# Reading a minibinder's interface with the histidine utilization repressor

The surface this binder covers consists of an exposed β-strand edge, the adjoining sheet, a nearby helix and a loop. It belongs to the histidine utilization repressor from Alphaproteobacteria. The 64-residue minibinder pairs its third strand with that edge and rests its helix alongside. All structures and effects on binding are computed, with none measured.

Target sequence: MKRSNAPKAPLKWDASDNDGSPLYAGVKQMILDRIQSGEWPPKHRVPSENELVAELGVSKMTANRALRELASEGELVRIQGVGSFVAERKGYSELFEVRNIAEEIDERGHTHQASVVVLAQETAAPDVADALGLPIGAPVFHSLIVHSENGVPVQIEDRFVNPEAAPGYLEQDFTAQTPNAYLTAEAPLSGSEHIVEAAMPQPWECKLLVILRTEPCLLIRRRTWSSKRAVSFARLVYPGNRYRLESRNGKMSDE

Starting binder: MEFKLVKKQINGKEKVFVEFSAKGNHYLILFSDLTEDILVAVARRFLDEKEIEEFKKFLKREKS

Structure prediction before any mutation:
């Protein structure tokens, strides 16, 4: 991999010439810039390996690495024998990472506490069965946890778990680690789905969160799966004045 | 129906849960740190009105 790369033809990039960055990173950025600008919309065919070599004067290895990394990152879809194409739904996955609420609170320099309110083994009701890809009536594990930040409740985590994905789930001490941390170790995630809604809290949620019936909440329904099976389905409820979702792209220049 | 207090060691501290079964499901609900009104509110997710009245009677005996 480490080779003096001295192409005869000059490389033209939107930024400075090779400033010590690997050439494949420059090729990736060029492709990303065109995707982000809309010049290359979803389903647009991206130049092939050979076309990138011819157009940019980079090695085949460089072009291949750039395309492979973008595909593995979800920016491109490679179709064997056909080409590489701009992926359609990349932005949703980047917006919502499966995050550990305890880590979020710790990153703010605050103290996390968890109260495990319910642990249960249940038979799956229709909505849970559907979310987990299980037959109605199949066994599922259920936990209800209240997470607090500096002693103030900020999230109810109401989670159903596929026992085949995490057979030891009900035996864990979720005041010592979150279900997310445990499940990630037991069944590494290959995907997730997040649905965010505004909701008014139910009476039992008000009591656990110490809020009024008139205080709106953010509701996130999160479904997670490994490559083999659905892992969990959670309803996450946050008082709207104690939590927000943020996404930032780019950095404001201030020197 | 039968409600039973069970003790569990959680992070080096003893916590008390109420254990019960309803319609083939098995539940543990945190007892030691919750007030009676919160326990009832949580239990309503799993118990019908007749069972809730039995639960309230249990709570009165155990929360002195």
């Amino acid at each position: 991999m480490k080779r003096s790369n001295a192409p005869k033809a000059p490389l033209k990039w939107d930024a400075s010439d090779n400033d010590g960055s690997p050439l494949y990173a420059g090729v990736k950025q060029m492709i990303l810039d065109r995707i982000q600008s809309g010049e290359w919309p979803p389903k647009h065919r991206v130049p092939s390996e050979n076309e990138l070599v011819a157009e940019l004067g980079v090695s085949k290895m460089t072009a291949n690495r750039a395309l492979r990394e973008l595909a593995s990152e979800g920016e491109l879809v490679r179709i064997q024998g056909v080409g590489s194409f701009v992926a359609e739904r990349k932005g949703y996955s980047e917006l919502f990472e499966v995050r550990n609420i305890a880590e979020e609170i710790d990153e703010r320099g605050h103290t996390h506490q968890a109260s495990v309110v319910v642990l249960a083994q249940e038979t799956a009701a229709p909505d849970v069965a559907d979310a987990l890809g299980l037959p109605i009536g199949a066994p599922v594990f259920h936990s209800l946890i209240v997470h607090s930040e500096n002693g103030v409740p900020v999230q109810i985590e109401d989670r159903f778990v596929n026992p085949e994905a995490a057979p030891g789930y009900l035996e864990q001490d979720f005041t010592a680690q979150t279900p997310n941390a445990y499940l990630t170790a037991e069944a590494p995630l290959s995907g997730s789905e997040h649905i965010v809604e505004a909701a008014m809290p139910q009476p039992w949620e008000c009591k656990l969160l110490v809020i009024l019936r008139t205080e709106p909440c953010l509701l996130i329904r999160r479904r997670t799966w490994s490559s083999k099976r659905a892992v969990s389905f959670a309803r996450l409820v946050y008082p709207g004045n104690r939590y927000r979702l943020e996404s930032r792209n780019g950095k404001m220049s201030d020197e | 129906m039968e409600f039973k207090l069970v003790k569990k060691q959680i992070n080096g501290k003893e916590k008390v849960f109420v254990e019960f079964s309803a319609k083939g499901n098995h539940y543990l609900i945190l007892f030691s740190d919750l007030t009676e009104d919160i326990l009832v509110a949580v239990a309503r997710r799993f118990l019908d009105e007749k069972e809730i009245e039995e639960f309230k009677k249990f709570l009165k005996r155990e929360k002195s």

Each variant is built on and compared with the reference, the best design up to that point.

## N11S+F17S

What happens when serines replace a loop asparagine and a second-strand phenylalanine? The pair is predicted to impair binding severely. Binder Ser11 still hydrogen-bonds to target Asp173, but Phe17's glancing contact with target Val116 disappears. The binder shifts, trading contacts elsewhere, perhaps because Phe17 supports its fold.

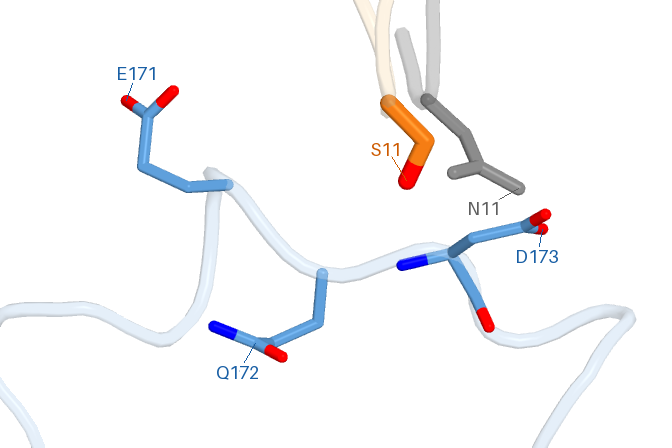
N11S near target Glu171, Gln172 and Asp173, with the old binder laid onto the new pose (old side chain gray, new orange, target residues blue). In every panel, a dashed line is a polar contact in that particular model; some don't hold up in repeat predictions, and the text doesn't count them.

## L39M+A41T

How do methionine and threonine fare in the binder's helix? Together they are predicted to improve binding, and this variant becomes the reference. Binder Thr41 lies against target Trp204 and Lys207, as alanine did, while position 39 still makes no lasting target contact. Binder Leu28 gains packing against target Leu119, so the benefit may be indirect.

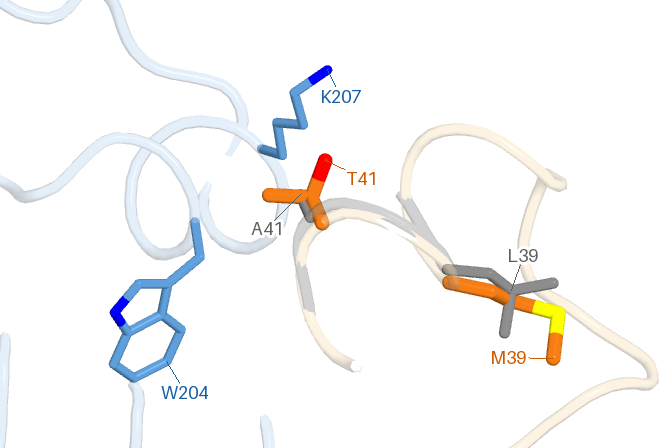
A41T and L39M, with target Trp204 and Lys207.

## I10L+R45V

What about leucine in the first strand and valine in the helix? Predicted binding is greatly impaired. In the reference, binder Ile10 touches target Thr175, while Arg45 forms a salt bridge with target Asp158 and leans on Trp204. Valine cannot supply that charge, but the variant has no reliable modelled placement to confirm a cause.

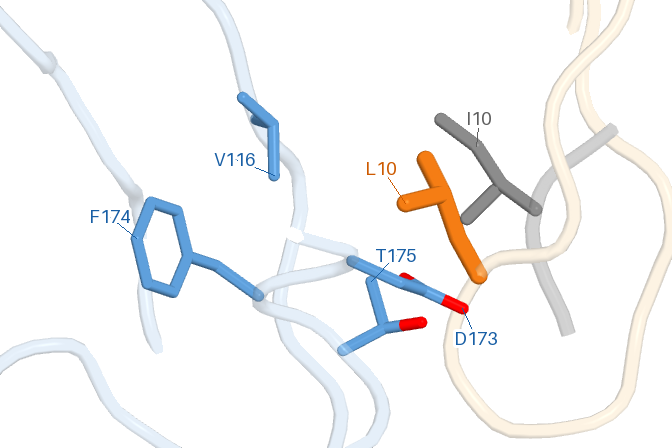
I10L, with target Val116, Asp173, Phe174 and Thr175.

## H26K+L28I

How does the pairing strand respond to lysine and isoleucine? These changes are predicted to impair binding sharply. Binder His26 and Leu28 make backbone hydrogen bonds with target Gln121 and Leu119, respectively, and the two leucines also pack together. The variant's position is too uncertain to show what survives.

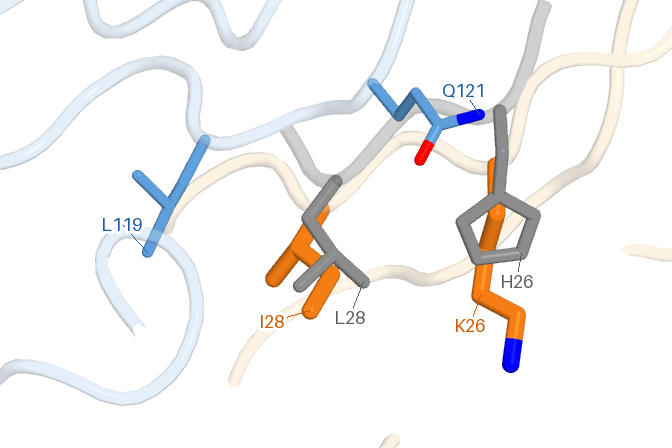
H26K and L28I, with target Leu119 and Gln121.

## H26K

What does the lysine do alone? It too is predicted to impair binding greatly. Binder Lys26 keeps the backbone hydrogen bond to target Gln121, so the contacts do not explain the loss.

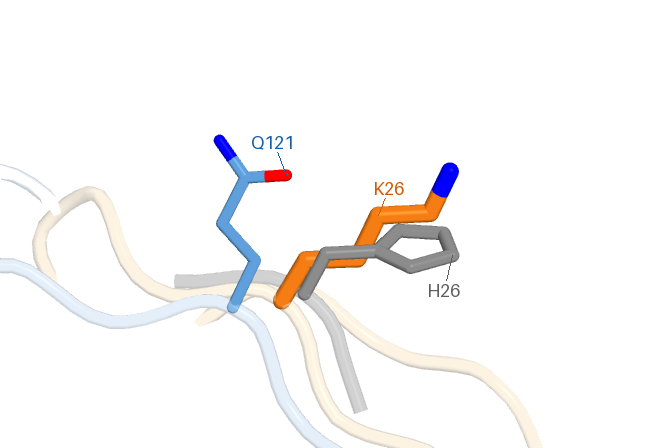
H26K beside target Gln121.

## Y27H+R45Y

What if the pairing strand takes a histidine and the helix a tyrosine? A large impairment of binding is predicted. In the reference, binder Tyr27 covers target Ala120 and Glu122. Histidine offers a smaller ring there, and binder Tyr45 has no positive charge for target Asp158. Either could matter, but the variant cannot be placed with any certainty.

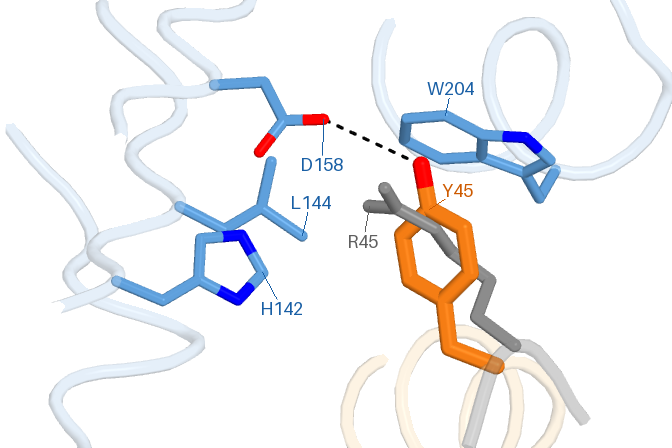
R45Y, with target His142, Leu144, Asp158 and Trp204.

## I38T

What follows when a helix isoleucine becomes threonine? Binding is predicted to improve, making this the new reference. Binder Ile38 only grazes target Lys207 and Leu208, whereas Thr38 settles against Lys207. A smaller, polar side chain may suit that charged neighbor better. Binder Thr41 also gains contact with target Pro203, while binder Val42 loses touch with target Val117.

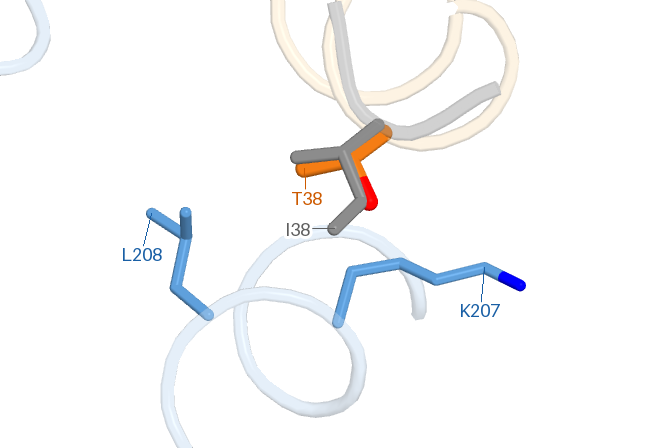
I38T beside target Lys207 and Leu208.

## N25D+R45K

How do aspartate for asparagine and lysine for arginine compare? They are predicted to impair binding heavily. In its loop, binder Asp25 keeps the packing on target Glu122 and both hydrogen bonds to Thr123. Binder Lys45 still touches target Trp204 but loses the salt bridge to Asp158, which suggests that arginine's reach and shape matter as well as its charge. The new negative charge beside target Glu122 may also contribute.

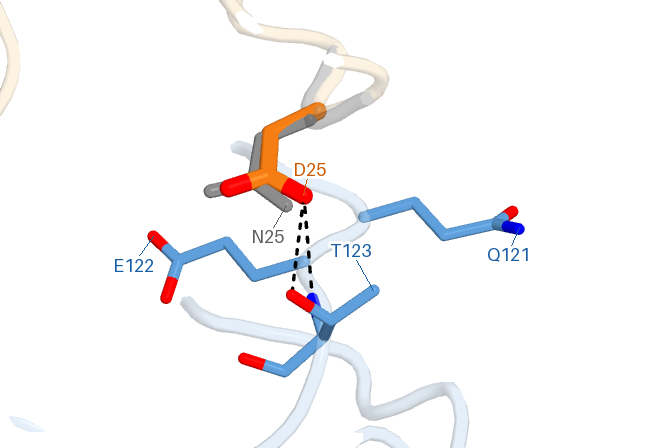
N25D, with target Gln121, Glu122 and Thr123.

## H26K+T41A

What does lysine at 26 do alongside alanine at 41? Predicted binding is essentially unchanged, and the reference stays. Binder Lys26 retains the backbone bond to target Gln121, while Ala41 touches target Trp204 and Lys207 but not Pro203. Binder Val42 regains target Val117, and binder Asp37 loses its salt bridge to Lys207. The cost of H26K thus seems to depend on the surrounding sequence, for reasons the contacts leave unclear.

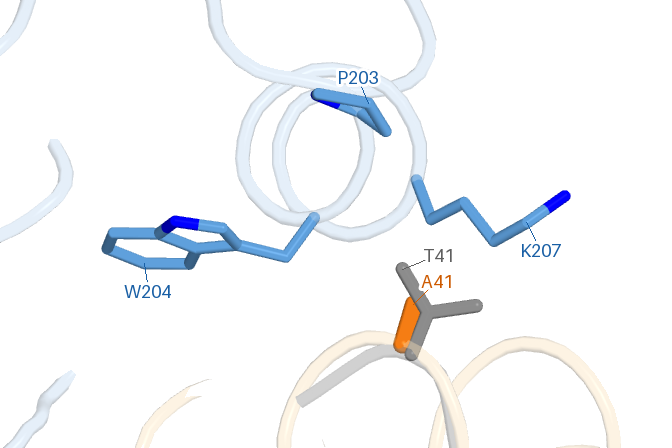
T41A, with target Pro203, Trp204 and Lys207.

## R45H

What is the effect of histidine in place of the helix arginine? This single change is predicted to impair binding severely. Binder His45 rests on target Trp204 but makes no salt bridge to Asp158, probably because it is shorter and mostly uncharged. Binder Thr38 also loses contact with target Lys207. With no accompanying change, the loss can be assigned to replacing Arg45.

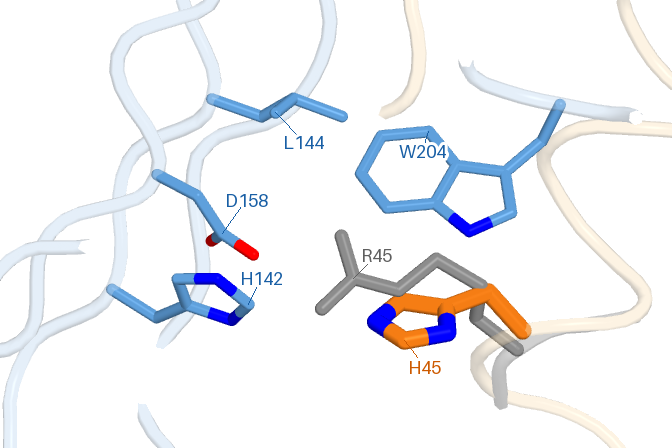
R45H, with target His142, Leu144, Asp158 and Trp204.

## L30Y+R45F

How do aromatic rings behave in the pairing strand and helix? Binding is predicted to be far weaker, and no dependable arrangement of the complex emerges. In the reference, binder Leu30 both packs against target Val117 and bonds to its backbone. Tyrosine may crowd that spot, while binder Phe45 cannot form a salt bridge with target Asp158.

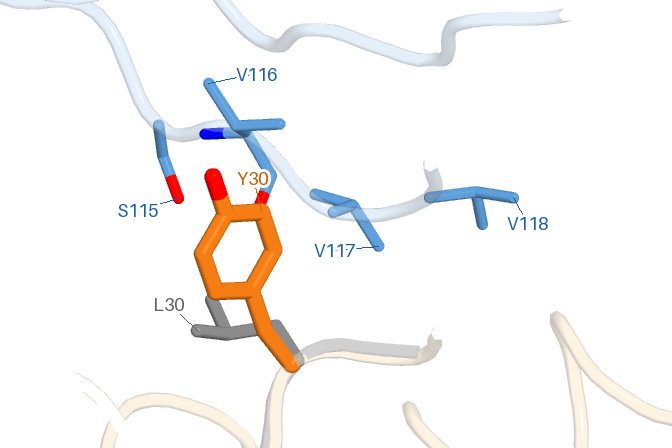
L30Y near target Ser115, Val116, Val117 and Val118, with the variant laid onto the earlier design's pose.

## N11M+D37L

What happens when two polar side chains become hydrophobic? The variant is predicted to impair binding greatly. In the binder's loop, Met11 touches target Ala176, but Asn11's backbone hydrogen bond to target Asp173 is gone. In the helix, binder Leu37 lies against target Lys207 in place of Asp37's salt bridge. The new packing apparently does not repay the lost polar contacts.

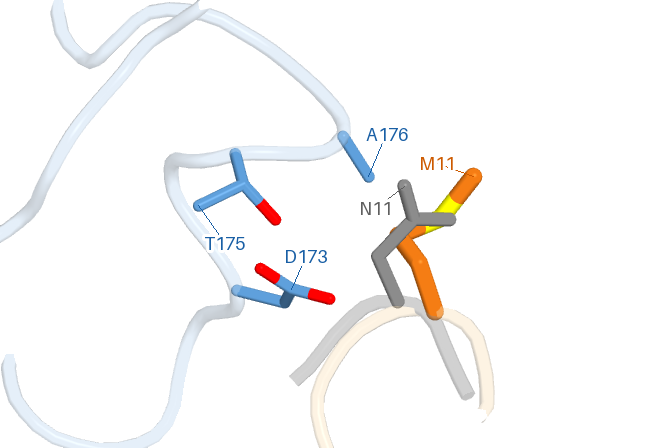
N11M, with target Asp173, Thr175 and Ala176.

## I10M+T41A

What about methionine in the first strand with alanine at 41? This pair is predicted to improve binding and is carried forward as the reference. Binder Met10 keeps the contact with target Thr175 and also reaches Val116. Binder Leu30 gains packing on that same valine, and binder Val42 regains target Val117. Ala41 now touches only target Trp204, and binder Asp37's salt bridge is lost. The added hydrophobic packing may outweigh those losses, though neither change is tested alone.

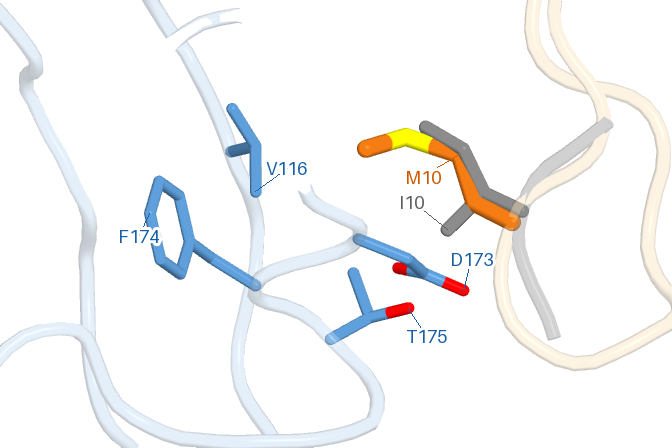
I10M, with target Val116, Asp173, Phe174 and Thr175.

## H26Y+L28F

How does the pairing strand respond to two larger side chains? Predicted binding stays about level, so the reference stands. Binder Tyr26 and Phe28 preserve the backbone bonds to target Gln121 and Leu119, and Phe28 lies against Leu119 as leucine does. The extra bulk finds no new partner.

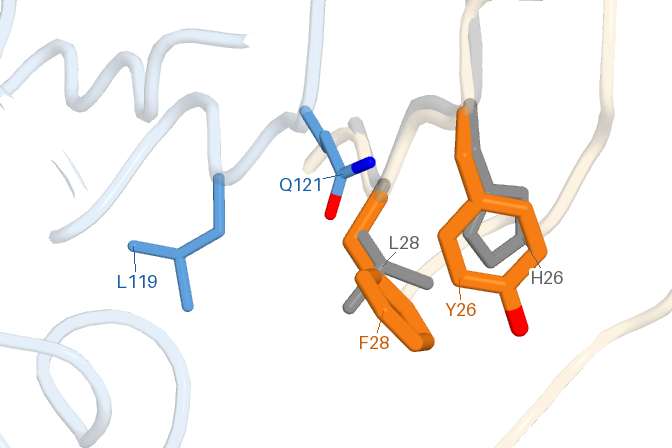
H26Y and L28F, with target Leu119 and Gln121.

## L28F+I29V

What if that phenylalanine comes with a valine next door? Little change in binding is predicted, and the reference is kept. Binder Phe28 holds its backbone bond to target Leu119 but loses the packing. Binder Val29, like isoleucine, only brushes target Val117 and Val118.

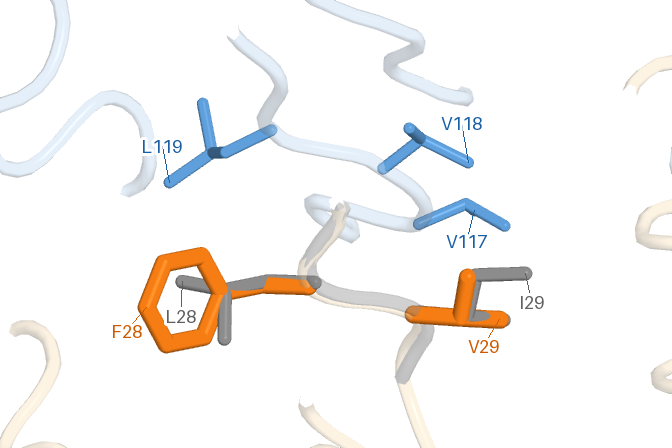
L28F and I29V, with target Val117, Val118 and Leu119.

## L30F+R45E

What comes of phenylalanine at 30 and a reversed charge at 45? The combination is predicted to impair binding sharply. Binder Phe30 keeps its contacts with target Val117 but loses Val116. Binder Glu45 touches and hydrogen-bonds to target Trp204, but the salt bridge is gone, and target Asp158 may repel it.

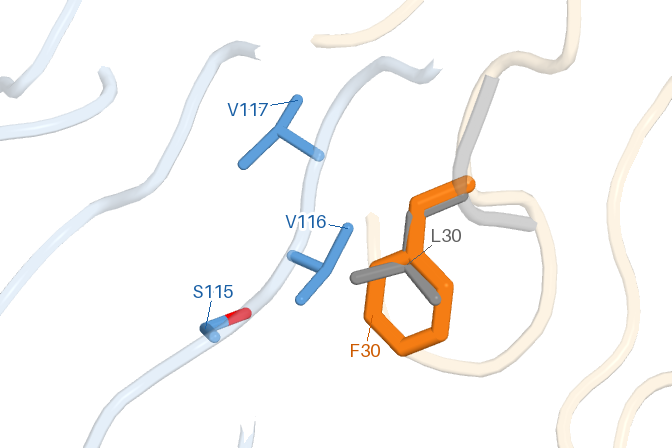
L30F, with target Ser115, Val116 and Val117.

## What this target wants from a binder

The best design carries I10M+I38T+L39M, with position 41 back at alanine. It is predicted to bind far better than the starting binder, and its interface is modelled with confidence.

Final binder: MEFKLVKKQMNGKEKVFVEFSAKGNHYLILFSDLTEDTMVAVARRFLDEKEIEEFKKFLKREKS

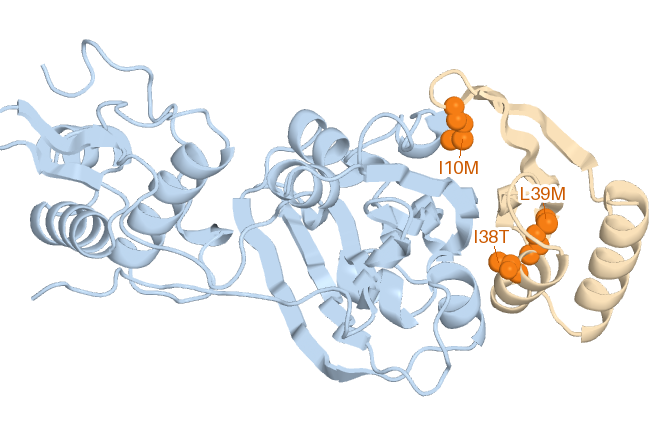
The whole final complex, with the target pale blue, the binder pale orange and the side chains changed by I10M+I38T+L39M as orange spheres.

The predictions favor a binder strand whose backbone at positions 26, 28 and 30 pairs with target Gln121, Leu119 and Val117. Binder Asn25 and Asn11 add hydrogen bonds to target Thr123 and Asp173. Around that pairing, they favor hydrophobic cover: binder Met10 and Leu30 on target Val116, Tyr27 on target Ala120, Val42 on target Val117 and Leu208, and Phe46 on target Val118 and His142, although positions 42 and 46 are never varied.

In the binder's helix, they favor arginine at 45, bridging to target Asp158 while resting on Trp204, a small polar threonine at 38 beside target Lys207, and a small side chain at 41. Aromatic residues at 26 and 28 appear tolerated without benefit.

Above all, the predictions argue against replacing Arg45, since every variant that does so fares far worse. Lysine at 26 is a risk that depends on context. Aromatic rings at 30 and replacements for Asn11 also call for caution, though each is seen only alongside another change.